Designing a minibinder for DinB

The target is damage-inducible protein DinB, from Bacillales.

Target sequence: MNATASLTETMLEELYVVVRTTNGLLKKADPSVYNYRPVENMRSFLELANHLVQIPHIDLAILQEKSEQEIRQLEKKLSAENVTELTHVLEEGYHLIKSYFLSLSEEDFLKKETKAFYAEKGATQAKWLVEIVTHSYHHRGQLFTYLKQTNHDVNMFDLY

Starting binder: SDDDEVEEQLMQLLLRIIASMADGAEAAMSADGGGDDEEDREFARFMQRRMESLVDSFPLSPETRDFLYSVVDALFARLL

Computed backbone of the complex, before any changes:
Amino acid sequence: MNATASLTETMLEELYVVVRTTNGLLKKADPSVYNYRPVENMRSFLELANHLVQIPHIDLAILQEKSEQEIRQLEKKLSAENVTELTHVLEEGYHLIKSYFLSLSEEDFLKKETKAFYAEKGATQAKWLVEIVTHSYHHRGQLFTYLKQTNHDVNMFDLY
Amino acid sequence: SDDDEVEEQLMQLLLRIIASMADGAEAAMSADGGGDDEEDREFARFMQRRMESLVDSFPLSPETRDFLYSVVDALFARLL
């Protein structure tokens, strides 16, 4: 297996760890936490959970060169209100973005650049995949912290 | 050359993901105030093994692999 195929497969495996562990955290969350904010100008738990589970869908839409307006409509459509909906959004998005990356030629993976509407510079598909994983790690960490702050029985091994 | 460019891109991406994993581990250990020193060491070693396994999944020269291992070692020395 060449280095490009190894990077794609390894990063999709890491993204699946995010899927499994995020779903685990969400299933441990008491619904009373959904409106919790550490401070007034931070996302609520439910807002954070929605942001996190939507990452595969939103980043895929950007990679498919959808407009900002189309992406805002997608965010609204995907809005979830409970653990069943949240986990389904994440699982569906994972499947879709996995299929996208597995369909890329080696040349496109390494060299094709896509620019997000909010960014000044484009990034290669390989960089996009790594950033999707690291972005997901970041928000999963925030979700874990919210649960610790609200006295849920979670520990750092729930993240892996 | 194209091979050099690819190798450089892969190196930069590996460093990026390794740094992100170390940052995440540090944040999780800080947030989990219930852990004792032994639990923290166990988690840090677990994360170190994950990063080394990630490095091992790529066809790297011995020199490059040793360099990335040294980066992983340095990152996780800070956690303990």

Every structure and binding verdict here comes from computation rather than experiment.

1. Q: In the binder, are threonine in place of Ile17, alanine in place of Met21 and tryptophan in place of both Met47 and Arg50 an upgrade over the starting design, our first incumbent? A: No, a large predicted downgrade. The variant cannot be placed reliably on the target. The original residues meet target Met11, Val133, Tyr137 and Tyr160, and Arg50 forms a salt bridge with target Glu14, which tryptophan cannot do.

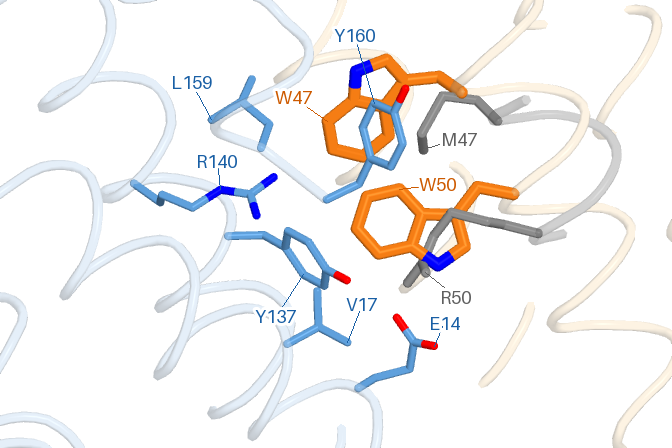
Tryptophan at binder positions 47 and 50 near target Glu14 and Tyr160, with old side chains gray, new ones orange and target residues blue. The close-ups each come from a single predicted structure, whose polar contacts are dashed; the text counts only contacts that most of the models share.

2. Q: Any binding benefit from glutamate in place of Asp40 and tryptophan in place of Phe43? A: None; they are a predicted liability. Position 40 still only brushes target Met156. Trp43 adds a hydrogen bond to that residue's backbone, but binder Glu42 and Phe46 lose target Phe157, perhaps because the larger ring crowds them.

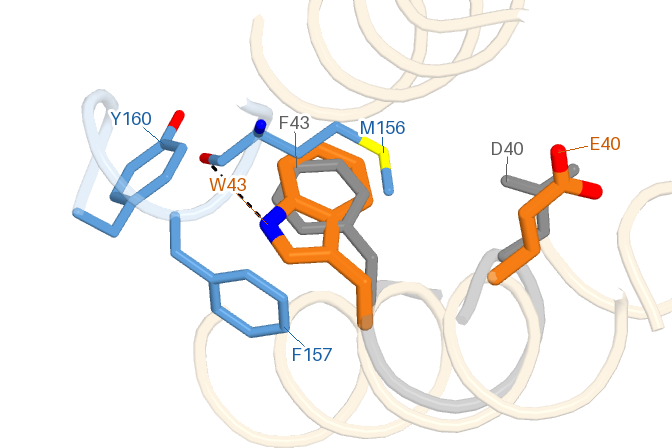
Binder Trp43 and Glu40 beside target Met156, Phe157 and Tyr160.

3. Q: Is binding enhanced by arginine in place of Gln9, alanine in place of Ser20, methionine in place of Ala31 and proline in place of Glu39? A: No, it is predicted to be greatly diminished. Met31 reaches target Thr145, but position 9 loses its hydrogen bond to target Thr124, and binder Arg16 approaches the like-charged target Lys127. Proline may also disturb the binder's second helix.

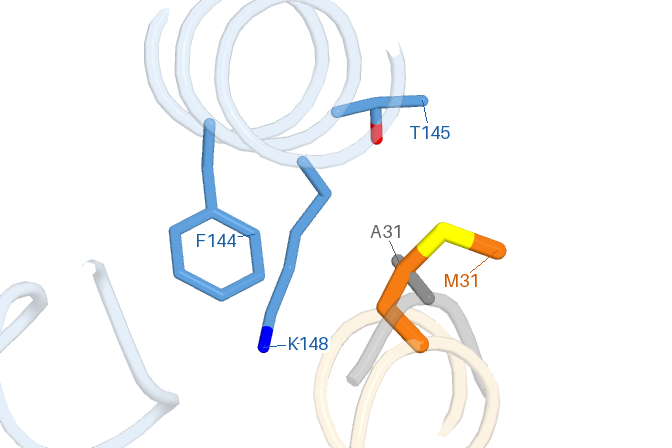
Binder Met31 near target Phe144, Thr145 and Lys148.

4. Q: What are isoleucine in place of Leu10, lysine in place of Arg16, aspartate in place of Ile17 and glycine in place of Ala28 likely to do to binding? A: Likely diminish it sharply. No trustworthy complex emerges. Asp17 is one suspect, since it puts a charge where isoleucine meets the target's nonpolar Met11 and Val133.

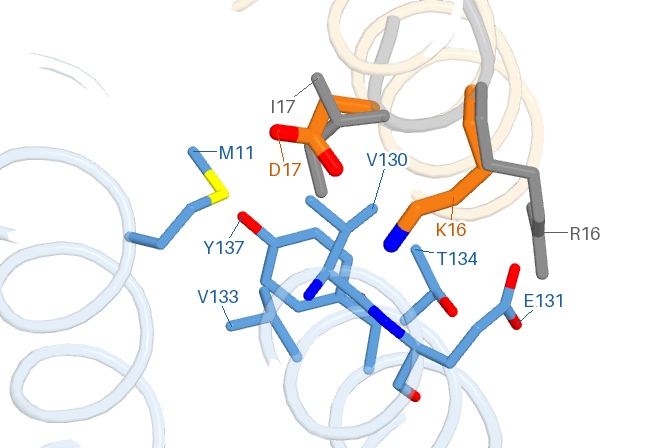
Binder Asp17 and Lys16, overlaid on the earlier pose, near target Met11, Glu131 and Val133.

5. Q: Are methionine in place of Val6 and tyrosine in place of Phe46 an upgrade? A: No, a steep predicted downgrade. Met6 hardly reaches target Leu110, which valine rests against, and Tyr46 keeps target Tyr160 but loses Phe157. Contacts shift elsewhere too, so either mutation could be responsible.

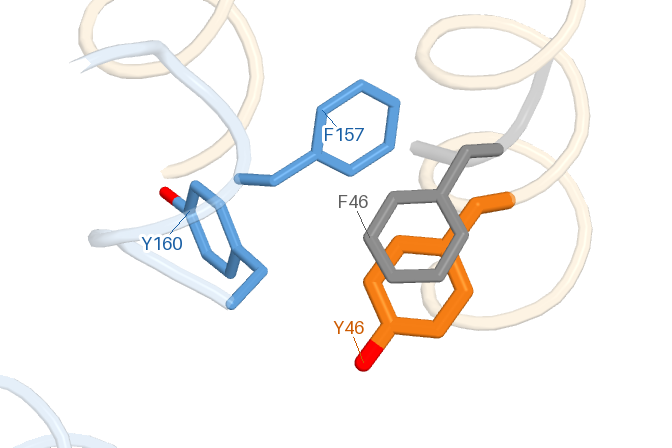
Binder Tyr46 with target Phe157 and Tyr160.

6. Q: Any benefit from glutamate in place of Arg16 and isoleucine in place of Phe43? A: None; the pair is a serious predicted liability. Arg16 forms a salt bridge with target Glu131 and a hydrogen bond to Thr134. Glutamate pairs with target Lys127 instead, but sits near Glu131, which probably repels it. Ile43 also gives up target Tyr160.

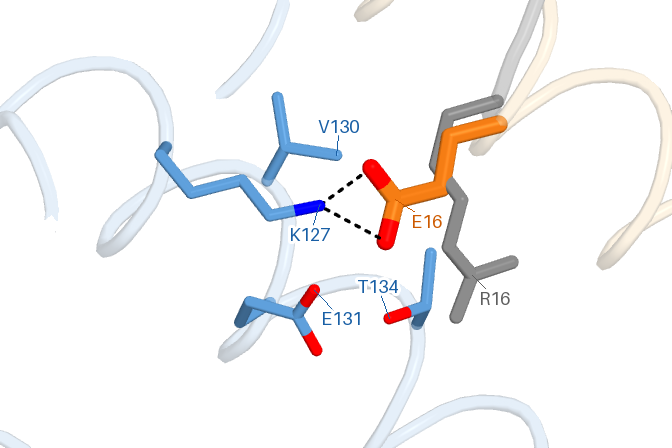
Binder Glu16 near target Lys127, Glu131 and Thr134.

7. Q: Is binding enhanced by valine in place of Leu10, leucine in place of both Phe43 and Arg50, and threonine in place of Ser57? A: No, modelled binding is much diminished. The pose is too uncertain to read. As in step 1, the charge that pairs with target Glu14 is gone, though the other mutations may contribute.

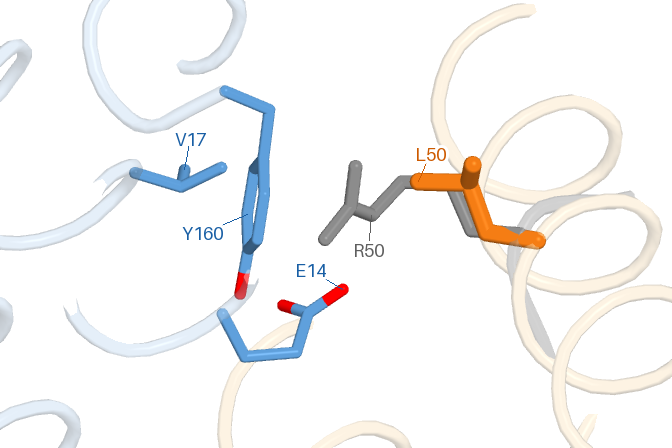
Binder Leu50, overlaid on the earlier pose, near target Glu14, Val17 and Tyr160.

8. Q: What are glutamine in place of Met21, asparagine in place of Asp32, alanine in place of Phe43 and isoleucine in place of Phe58 likely to do? A: Likely enhance binding, and all four enter the incumbent. Gln21 stays against target Tyr137, and Asn32 trades a salt bridge with target Lys148 for a hydrogen bond. Ala43 still meets target Met156 and Phe157, while loop residue Ile58 adds target Ala3 to Ser6 and Leu7. The fit may be snugger, but no single mutation can claim the gain.

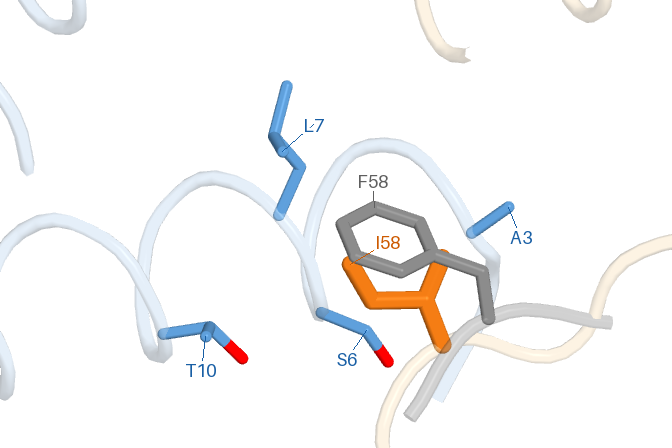
Binder Ile58 beside target Ala3, Ser6 and Leu7.

9. Q: Is alanine in place of Glu42 an upgrade over the new incumbent? A: No, a predicted sideways move, so Glu42 stays. Both side chains only graze target Phe157, suggesting that this position contributes little.

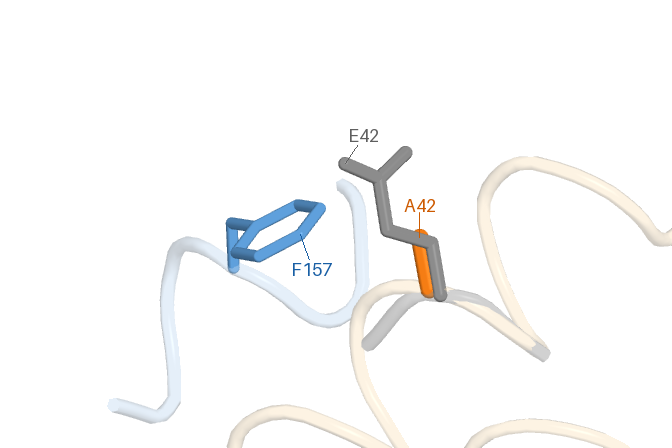
Binder Ala42 near target Phe157.

10. Q: Any benefit from alanine in place of Leu13 and tyrosine in place of Ala25? A: None; they are a major predicted liability. Leu13 lies against target Ala126, Lys127 and Val130, and alanine abandons that patch, touching target Leu7 instead. Tyr25 gains target Met156 and Tyr160, but binder Met29 loses Met156.

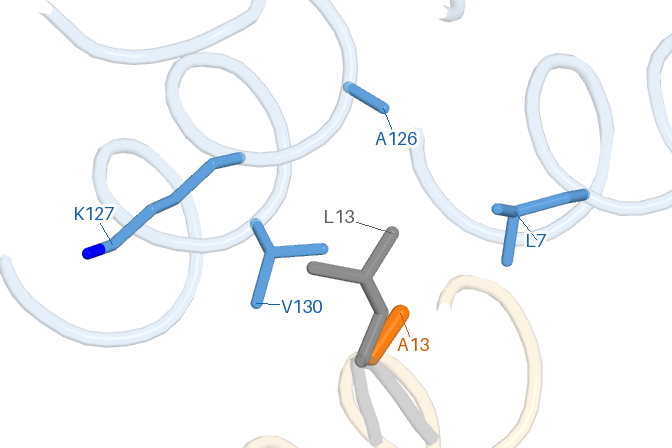
Binder Ala13 with target Leu7, Ala126, Lys127 and Val130.

11. Q: Is binding enhanced by valine in place of Ile17? A: Yes, predicted binding is enhanced, and Val17 joins the incumbent. It keeps target Met11 and Val130 and exchanges Val133 for Tyr137, while binder Ala31 gains target Thr145. A slightly smaller side chain may seat the first helix better. Unlike the threonine and aspartate tried earlier, valine remains fully nonpolar.

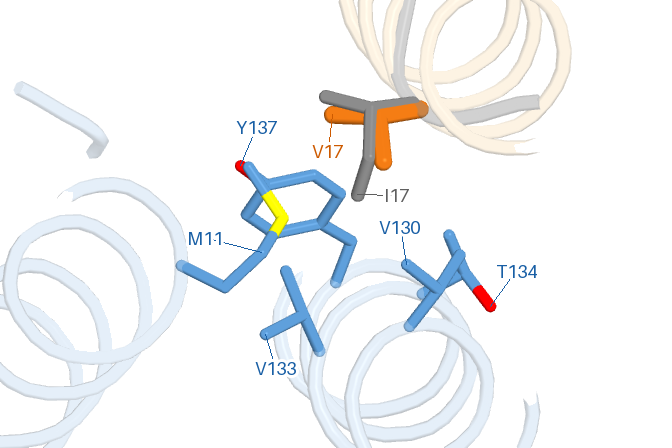
Binder Val17 among target Met11, Val130, Val133 and Tyr137.

12. Q: What are isoleucine in place of Glu39 and serine in place of Pro59 likely to do? A: Likely diminish binding. Ile39 gains target Asn155 and Phe157, but Ser59 keeps only target Ala3 and loses Asn2. Removing proline may loosen the binder's loop, although the pair cannot be disentangled.

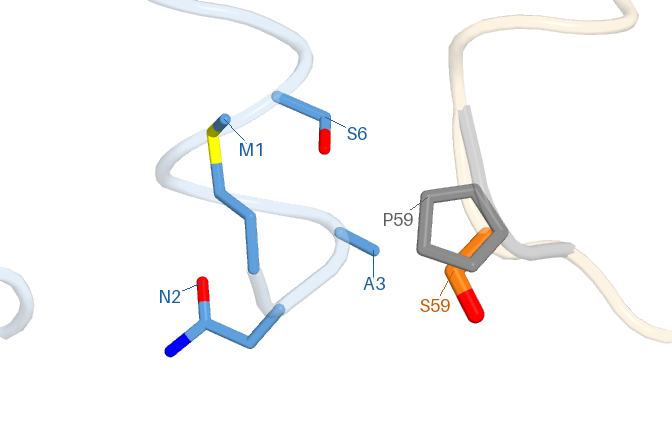
Binder Ser59 near target Asn2 and Ala3.

13. Q: Are phenylalanine in place of Leu14 and tyrosine in place of Ala25 an upgrade? A: No, a large predicted downgrade. Phe14 adds target Met11 to Leu7, and Tyr25 again meets target Met156 and Tyr160. Yet binder Asp40, Leu54 and Pro59 all lose contacts, suggesting that the rings push other parts of the binder away.

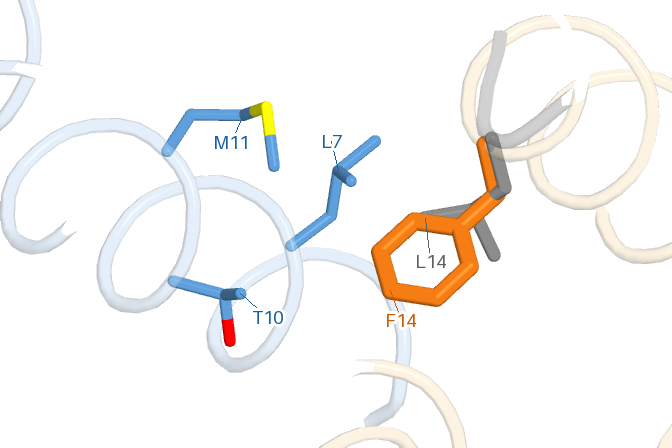
Binder Phe14 beside target Leu7 and Met11.

14. Q: Any benefit from tyrosine in place of Gln9 and phenylalanine in place of Arg50? A: None; they are a heavy predicted liability. Tyr9 gains a hydrogen bond to target Thr124. Phe50 lies against target Glu14 and Val17, but forfeits the salt bridge and the contact with target Tyr160. Leaving that glutamate without its partner is a plausible cost.

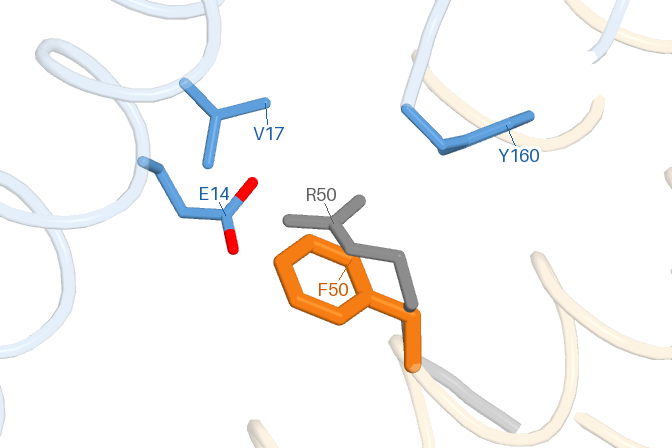
Binder Phe50 near target Glu14, Val17 and Tyr160.

15. Q: Is binding enhanced by valine in place of Gly24 and methionine in place of Ala25? A: Yes, modelled binding is enhanced, and both pass into the incumbent. Glycine makes no lasting contact, whereas Val24 rests on target Tyr137. Met25 settles against target Met156, which alanine only skims. Together they seem to fill spare room, and flexible methionine may fit more easily than tyrosine.

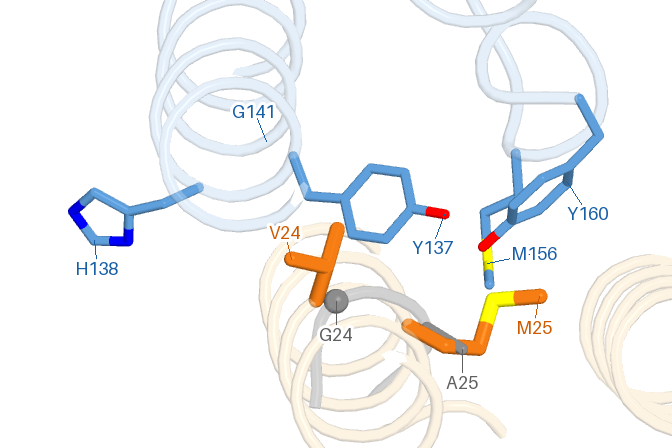
Binder Val24 and Met25 near target Tyr137, Met156 and Tyr160.

16. Q: What is threonine in place of Ala28 likely to do to binding? A: Likely nothing, so Ala28 stays. Threonine keeps target Phe144 and Met156 and adds Gly141 and Leu159. The contacts alone do not explain why this brings no gain.

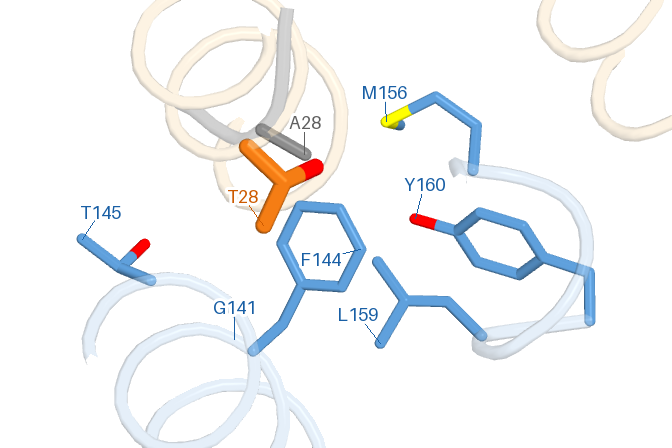
Binder Thr28 among target Gly141, Phe144, Met156 and Leu159.

17. Q: Is glutamine in place of Met29 an upgrade? A: No, a predicted sideways move, and Met29 stays. Both side chains lie against target Met156, so this contact apparently tolerates a polar tip.

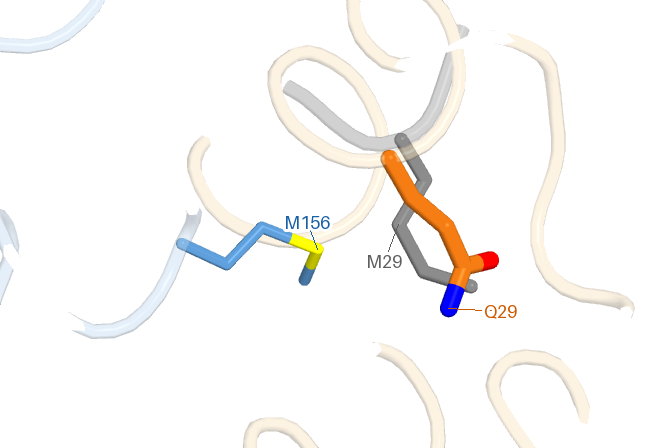
Binder Gln29 beside target Met156.

The best design overall is the incumbent from step 15, which also carries the mutations from steps 8 and 11. Its interface is modelled with confidence, and it is predicted to bind far better than the starting design.

Final binder: SDDDEVEEQLMQLLLRVIASQADVMEAAMSANGGGDDEEDREAARFMQRRMESLVDSIPLSPETRDFLYSVVDALFARLL

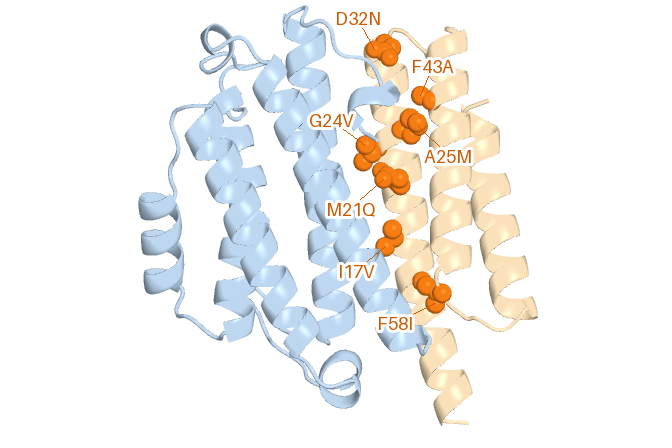
The final complex, with the target pale blue, the binder pale orange and side chains that differ from the start as orange spheres.

For this target, the predictions favor moderate-sized nonpolar side chains along the binder's first helix: Leu13 against target Ala126 and Val130, Val17 against target Met11, Val130 and Tyr137, and Val24 with Met25 against target Tyr137 and Met156. On the second helix, the favored design has a small Ala43 beside target Met156 and Phe157, with Phe46 and Met47 on target Tyr160. Its loop residues Ile58 and Pro59 cover the target's N-terminal end.

The predictions also favor keeping Arg16 and Arg50 opposite target Glu131 and Glu14. Binder positions 29 and 42, and position 28 for threonine, look tolerant. They disfavor variants that remove those arginines, put a polar residue at 17, shrink Leu13, or introduce large rings at 14, 25 or 43, though each of those changes comes bundled with others. Extra contact alone does not ensure better predicted binding.